How does a small protein grip a surface crowded with charges that water already solvates well? This site on translation initiation factor IF-3, from a Verrucomicrobiota bacterium, mixes arginines, lysines and acidic residues with a few aromatic and aliphatic side chains. The binder, a 76-residue miniprotein, meets it with two helices. All structures and outcomes here are computed predictions, and none has been measured.

The target sequence: MKARVNLQIRAPEVRLVSENGKDLGLFSREQALEMVRRRGEDLVEIGPEAVPPVCQMIDYGKYRYRLQEARKGRSAT

The starting binder: MSEEEERRVREEYTREAIRRLKRKLRTGAEFAERRIRRGDDPDEVLEDFVEDAIQIAVSTAEMYEAKYERWKRRRQ

Modelled complex:
């Protein structure tokens, strides 16, 4: 199942992390969406099971590339 | 008059969305190219790129439609 992106995220509040995983704190959904829009990035729900869910501010393509790198490097060895 | 303003704003937001989508797709293509150069399966790379491009396009369109609807709400 692919992570929810931008408006697909339903939670009214999110825990926001930077591209490098630094915890930025709690933000409303609207605040987080505005922040990524201004930056030209995406809001990616990387931890949907958390309360509030954890969302990363990152370009979606970059996020996907990192996942594919991790899958390749880790599954082989 | 009001219709002309709505069309002008709609055009502005549409151009902005297309510009952002082009940039995001270019970024995704650059990463796909990197995967090919490092020897990833080209069929898997293409499949991932296509799936990701669809997600990016839908997400970008949704964000800009919401922006236009917010602008319309303020007019009232």
């Amino acid at each position: 199942m692919k992570a929810r992106v931008n408006l697909q995220i339903r939670a009214p509040e999110v825990r926001l992390v930077s591209e490098n995983g630094k915890d930025l704190g709690l933000f409303s959904r609207e605040q987080a969406l505005e922040m990524v829009r201004r930056r030209g990035e995406d809001l990616v729900e990387i931890g949907p099971e958390a309360v509030p869910p954890v969302c990363q501010m990152i370009d979606y393509g970059k996020y996907r590339y990192r996942l594919q790198e991790a899958r390749k490097g880790r599954s082989a060895t | 008059m009001s219709e002309e303003e709505e069309r002008r704003v709609r055009e502005e937001y549409t151009r902005e969305a297309i510009r952002r989508l082009k940039r995001k797709l270019r970024t995704g293509a650059e990463f796909a190219e990197r995967r090919i150069r490092r020897g990833d399966d080209p069929d898997e790379v293409l499949e991932d790129f296509v799936e990701d491009a669809i997600q990016i396009a839908v997400s970008t369109a949704e964000m800009y439609e919401a922006k236009y609807e917010r602008w319309k709400r303020r007019r009232q």

Each trial edits the incumbent, the best binder so far, and is compared with it.

Binder Arg34, in the first helix, rests on target Tyr65, and Met63, in the second, on target Asn6 and Arg37. Does changing Arg34 to Ser and Met63 to His damage the interface? Yes, predicted binding suffers badly. The variant has no reliable placement on the target. Both edits replace long, flexible side chains and may remove useful packing, but their effects cannot be separated.

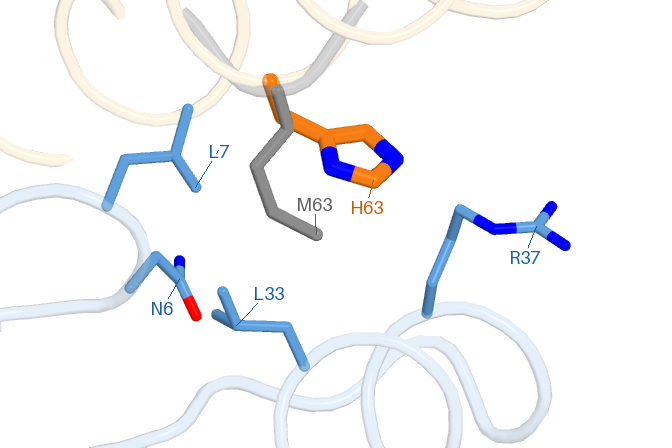
Met63 to His, overlaid on the earlier pose, near target Asn6, Leu7, Leu33 and Arg37, with the old side chain gray, the new one orange and target residues blue. The close-ups each come from a single predicted structure, whose polar contacts are dashed; the text goes by what most predictions agree on, which may be fewer bonds.

Binder Lys24, in the first helix, hydrogen-bonds to the backbone of target Gly40 and pairs with target Asp42 and Asp59. Would Lys24 to Arg leave the binder binding any differently? Yes, more weakly, by prediction. Arginine keeps those partners and adds target Glu41, yet the second helix loses contacts with target Lys2 and Asn6. The bulkier group may shift the binder, though the contacts give no clear explanation.

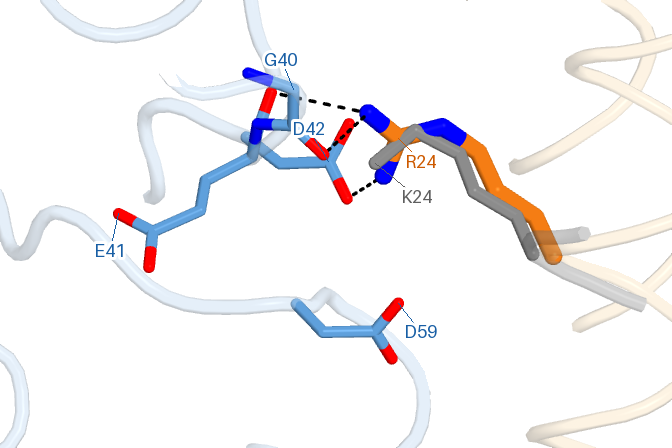
Lys24 to Arg, with target Gly40, Glu41, Asp42 and Asp59.

Binder Lys67, in the second helix, sits near the like charge of target Arg37. True or false: the Lys67 to Glu variant and the incumbent bind about equally? False; the variant is predicted to bind better. Glutamate lies against Arg37 and forms a salt bridge, probably turning repulsion into attraction. Glu67 is carried forward.

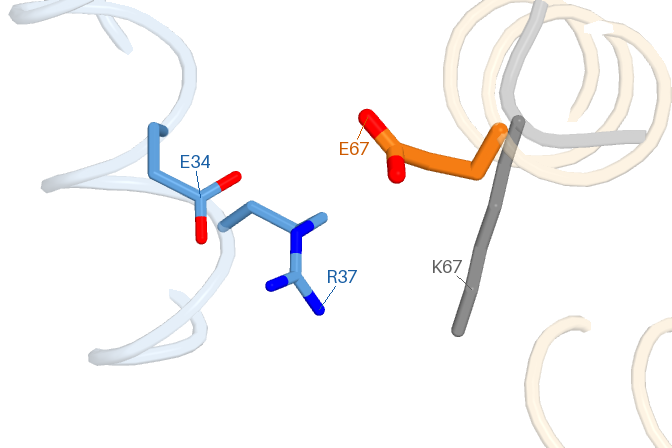
Lys67 to Glu, with target Glu34 and Arg37.

In the binder's first helix, Thr27 grazes target Asp59, while Phe31 lies against target Gly61, Lys62 and Tyr65. Do Thr27 to Ile and Phe31 to Gln together harm the interface? Yes, binding likely suffers greatly in the model. Isoleucine still only grazes Asp59, and glutamine keeps just Tyr65. A polar amide may be a poor cover for this patch, although Ile27 could share the blame.

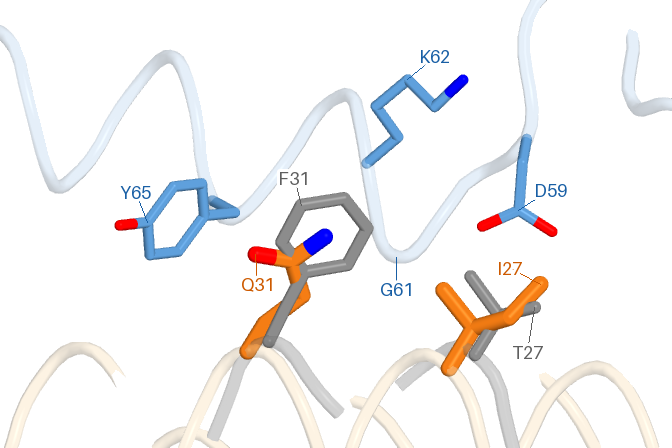
Phe31 to Gln and Thr27 to Ile, with target Asp59, Gly61, Lys62 and Tyr65.

Binder Phe31 covers that same patch, and Glu67 pairs with target Arg37. Would Phe31 to Leu with Glu67 to His make any difference? Yes, the binder is expected to bind more strongly. Leucine keeps only Tyr65, and histidine lies against Arg37 without a salt bridge. Elsewhere, binder Arg20 and Lys24 gain salt bridges to target Asp42 and Asp59, respectively. Neither edit can be credited alone, but the design evidently manages without an aromatic ring at 31 or an acid at 67. Both edits are kept.

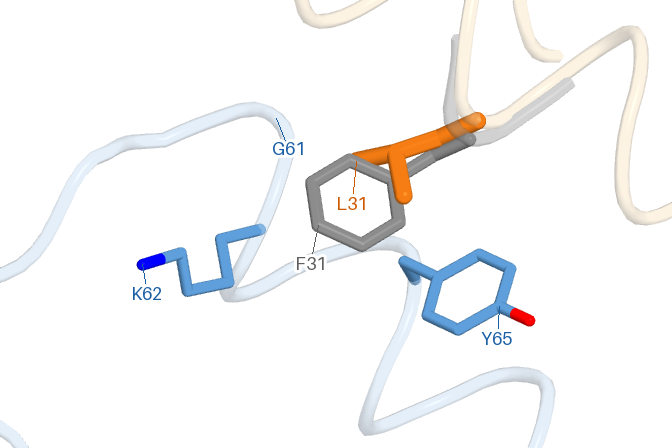
Phe31 to Leu, with target Gly61, Lys62 and Tyr65.

On the binder's second helix, Asp48 pairs with target Arg64 and hydrogen-bonds to target Gln68, while Glu62 brushes target Leu7 and Gln8. Is it true that Asp48 to Glu with Glu62 to Trp binds about as well as the incumbent? No; predicted binding is far worse. No trustworthy arrangement of the complex emerges. The longer acid might misplace its charge, or the large indole might not fit.

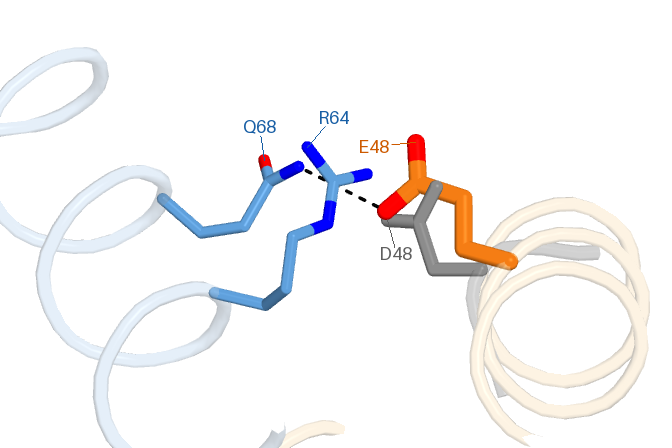
Asp48 to Glu, with target Arg64 and Gln68.

Binder Leu31 rests on target Tyr65. Does Leu31 to Gly damage the interface? Yes, computed binding falls sharply. Glycine makes no lasting contact, and binder Arg34 also comes away from Tyr65. This single edit suggests that position 31 needs a side chain to cover the tyrosine, and glycine may also loosen the helix.

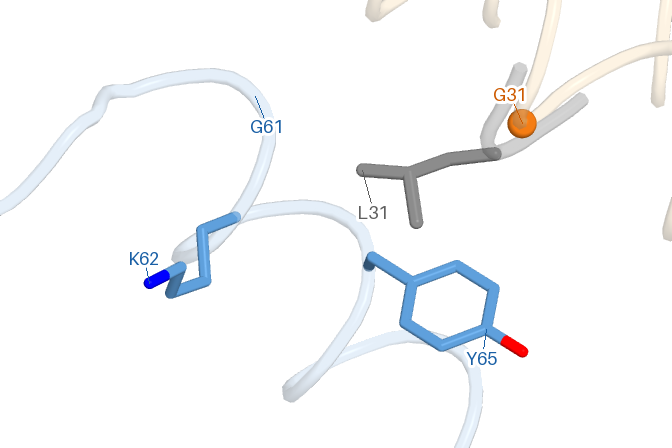
Leu31 to Gly, with target Gly61, Lys62 and Tyr65.

Binder Met63 lies against target Asn6 and Arg37. Would Met63 to Leu change how well it binds? Yes, the prediction is for stronger binding. Leucine touches target Leu7 and Leu33 as well as Arg37, and binder Ser59 gains contact with target Val5. A compact, branched hydrocarbon seems to suit the nonpolar pocket between the two leucines and the arginine's stem. Leu63 joins the incumbent.

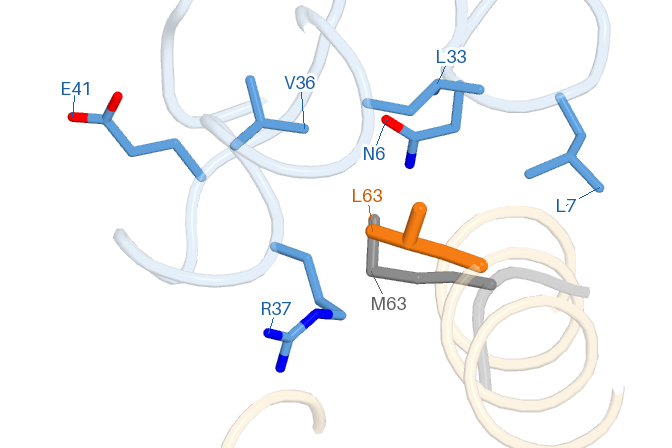
Met63 to Leu, with target Asn6, Leu7, Leu33, Val36, Arg37 and Glu41.

Binder Leu63 now nestles among target Leu7, Leu33 and Arg37. True or false: Leu63 to Tyr binds about equally? False; it is modelled as binding far worse. Tyrosine still touches Leu7 and Arg37, but trades packing on Leu33 for a hydrogen bond to its backbone. Binder Arg20 also ends up near the like charge of Arg37. The ring is probably too large to sit as leucine does.

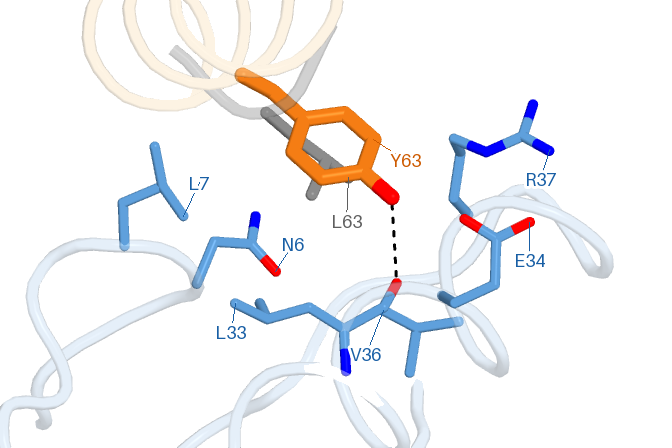
Leu63 to Tyr, with target Asn6, Leu7, Leu33, Glu34, Val36 and Arg37.

Midway along the binder's second helix, Asp52 touches target Tyr60 and pairs with target Arg64. Gln55 touches target Val5 and Tyr60 and hydrogen-bonds to target Gln8. Do Asp52 to Glu and Gln55 to Arg hurt the interface? Yes, severely, according to the prediction. The binder cannot be placed with confidence. Both side chains grow, which may crowd Tyr60, and arginine brings positive charge to a region that already has plenty.

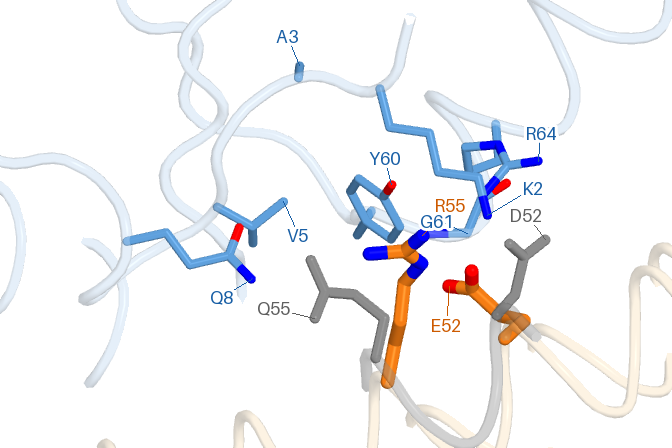
Gln55 to Arg and Asp52 to Glu, with target Lys2, Ala3, Val5, Gln8, Tyr60, Gly61 and Arg64.

Binder Glu51, in the second helix, lies against target Lys2 in a salt bridge. Would Glu51 to Asp alter binding? No, predicted binding is essentially the same. The shorter acid has no stable contact with the target, so this pairing with a probably mobile lysine seems to contribute little. The incumbent keeps Glu51.

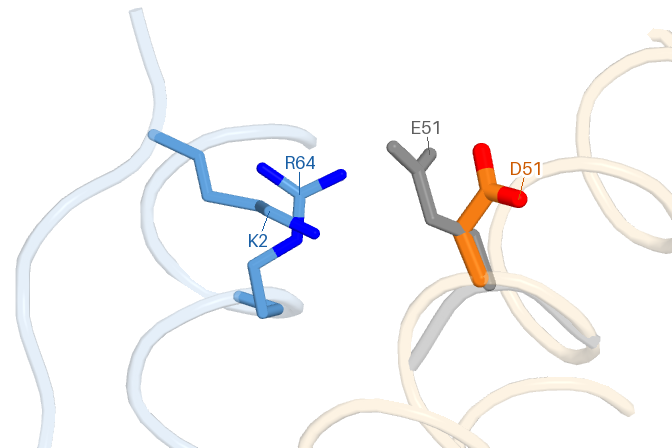
Glu51 to Asp, with target Lys2 and Arg64.

Binder Gln55 contacts target Val5, Gln8 and Tyr60, while Ser59, a turn further on, touches target Val5 and Asn6 and makes a backbone hydrogen bond with the latter. Is it true that Gln55 to Tyr with Ser59 to Glu roughly matches the incumbent? No; expected binding is much worse. Tyrosine keeps only Tyr60. Glutamate hydrogen-bonds to Asn6 but sits near the negative charge of target Asp42. Losing Val5 at both positions and adding repulsion could each contribute.

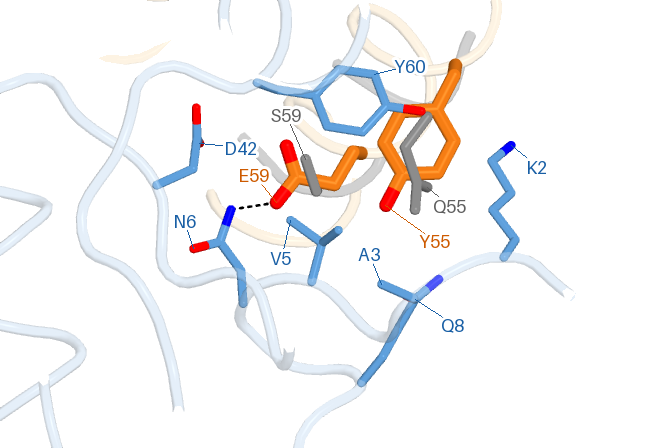
Gln55 to Tyr and Ser59 to Glu, with target Lys2, Ala3, Val5, Asn6, Gln8, Asp42 and Tyr60.

Binder Gln55 and Ser59 still share target Val5, with hydrogen bonds to Gln8 and Asn6, respectively. Do Gln55 to Leu and Ser59 to Asp damage the interface? Yes, predicted binding suffers, though less than with the previous pair. Leucine keeps Val5 and Tyr60 but cannot hydrogen-bond to Gln8, and aspartate holds Asn6 while approaching target Asp42. Both pairs lose the Gln8 bond and put an acid beside an acid, so either feature may be responsible.

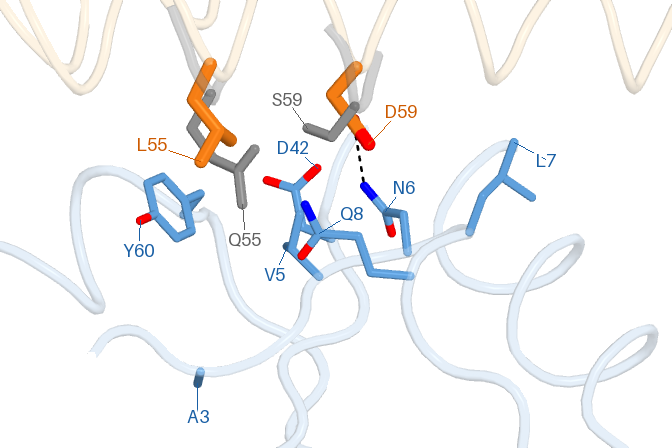
Ser59 to Asp and Gln55 to Leu, with target Ala3, Val5, Asn6, Leu7, Gln8, Asp42 and Tyr60.

Binder Lys24 now hydrogen-bonds to the backbone of target Glu41 and pairs with target Asp42, while Glu62 skims target Leu7 and Gln8. Would Lys24 to Arg with Glu62 to Arg bind any differently? Yes, far more weakly in the model. No dependable binding geometry is found. Arg24 was unfavorable alone in an earlier design, and reversing the charge at 62 may add to the cost.

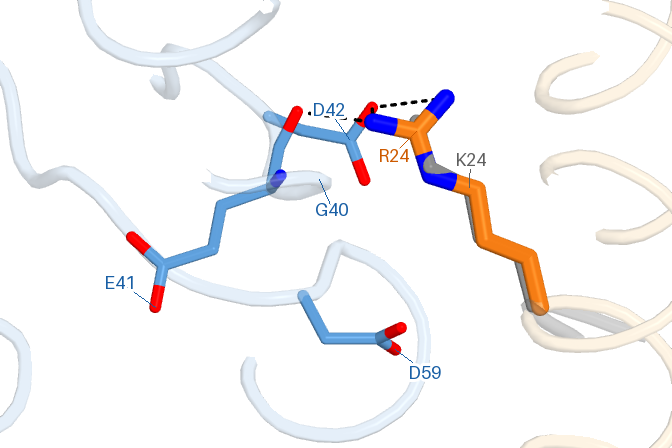
Lys24 to Arg, with target Gly40, Glu41, Asp42 and Asp59.

Binder Lys24 pairs with target Asp42, and Asp48 engages target Arg64 and Gln68. True or false: Lys24 to Tyr with Asp48 to Tyr binds about as well as the incumbent? False; it is predicted to bind far worse. The complex has no convincing arrangement. Two charged partners become bulky neutral rings at once, so lost attraction and crowding are both plausible causes.

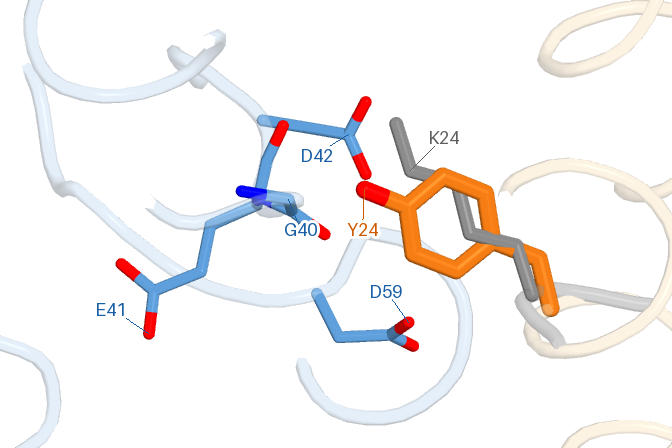
Lys24 to Tyr, overlaid on the earlier pose, with target Gly40, Glu41, Asp42 and Asp59.

Binder Asp52 lies against target Tyr60 and Arg64, forming a salt bridge with the latter. Does Asp52 to Val harm the interface? No, computed binding holds about level. Valine touches both residues, and binder Glu51 takes up a salt bridge with Arg64. Compact packing may matter more here than charge, at least with another acid nearby. The incumbent keeps Asp52.

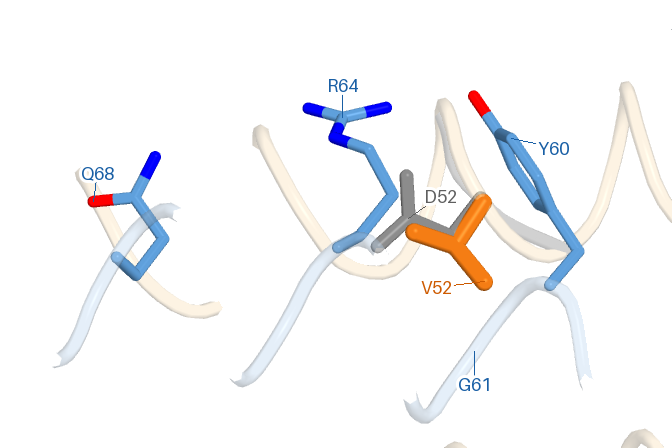
Asp52 to Val, with target Tyr60, Gly61, Arg64 and Gln68.

Binder Leu63 occupies the pocket of target Leu7, Leu33 and Arg37. Would Leu63 to Gln make a difference? Yes, predicted binding is much weaker. Glutamine leaves all three and touches only target Asn6. Since it is near leucine in size, polarity is the likely problem. With the methionine and tyrosine results, this suggests that the pocket selects for both shape and nonpolar character.

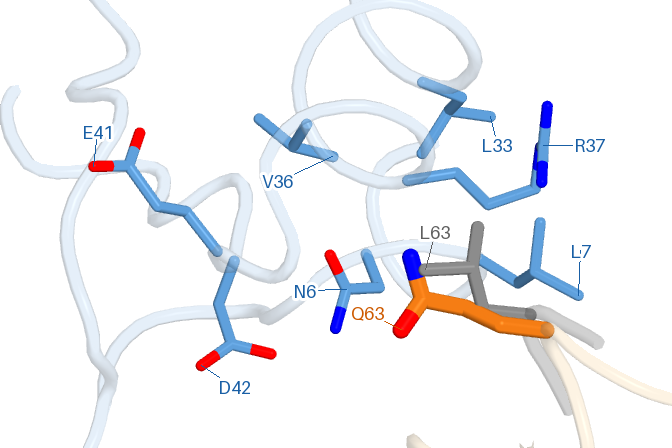
Leu63 to Gln, with target Asn6, Leu7, Leu33, Val36, Arg37, Glu41 and Asp42.

In the binder's first helix, Val9 has no lasting target contact, while Arg38 lies against target Tyr65 and Glu69, hydrogen-bonding to the first and pairing with the second. Is it true that Val9 to Ala with Arg38 to Lys binds about like the incumbent? No; the variant is predicted to bind better. Alanine likewise stays clear of the target. Lysine keeps the hydrogen bond and salt bridge and now touches target Arg74, despite their like charges. These contacts do not clearly explain the gain, and neither edit is tested alone. Both are kept.

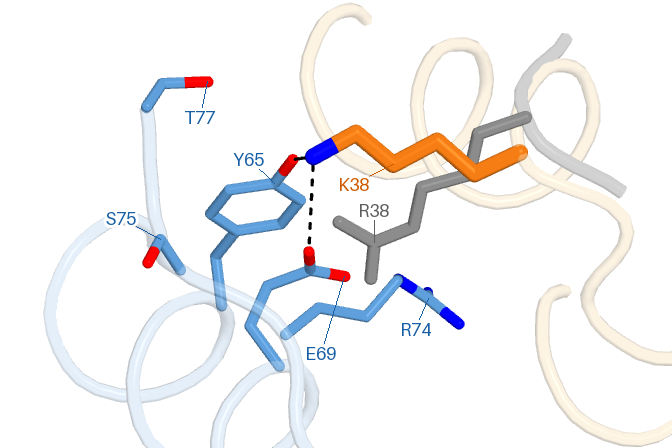
Arg38 to Lys, with target Tyr65, Glu69, Arg74, Ser75 and Thr77.

That variant is the best overall. It differs from the start by Ala9, Leu31, Lys38, Leu63 and His67, and is predicted to bind far better, with a confidently modelled interface.

The final binder: MSEEEERRAREEYTREAIRRLKRKLRTGAELAERRIRKGDDPDEVLEDFVEDAIQIAVSTAELYEAHYERWKRRRQ

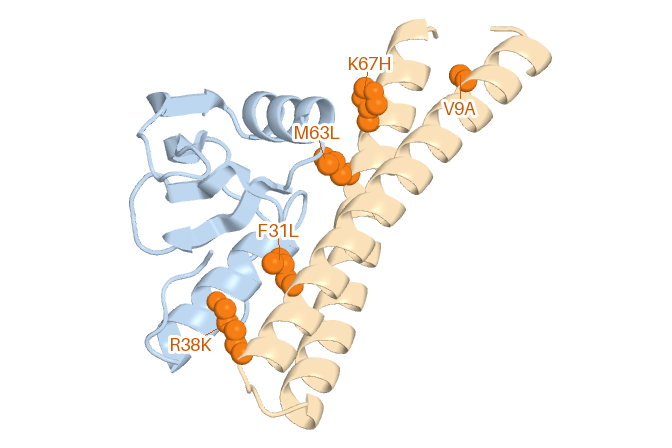
The final complex, with the target pale blue, the binder pale orange and side chains that differ from the start as orange spheres.

The predictions favor two nonpolar anchors on the binder. Position 63 does best with leucine against target Leu7, Leu33 and Arg37; methionine is less favorable, and tyrosine and glutamine much less. Position 31 needs a hydrophobic side chain, leucine or phenylalanine, over target Tyr65, and should not be cut back to glycine.

Around these anchors, the predictions favor lysine over arginine at binder position 24, beside target Asp42, and glutamate or histidine in place of lysine at 67, facing target Arg37. Binder Lys38 pairs with target Glu69, while Gln55 and a small, neutral Ser59 fit along target Val5, Asn6 and Gln8. The salt bridges at binder positions 51 and 52 each appear dispensable. Acids at 59 and larger side chains at 48, 55 or 62 look best avoided, though that evidence comes only from paired edits.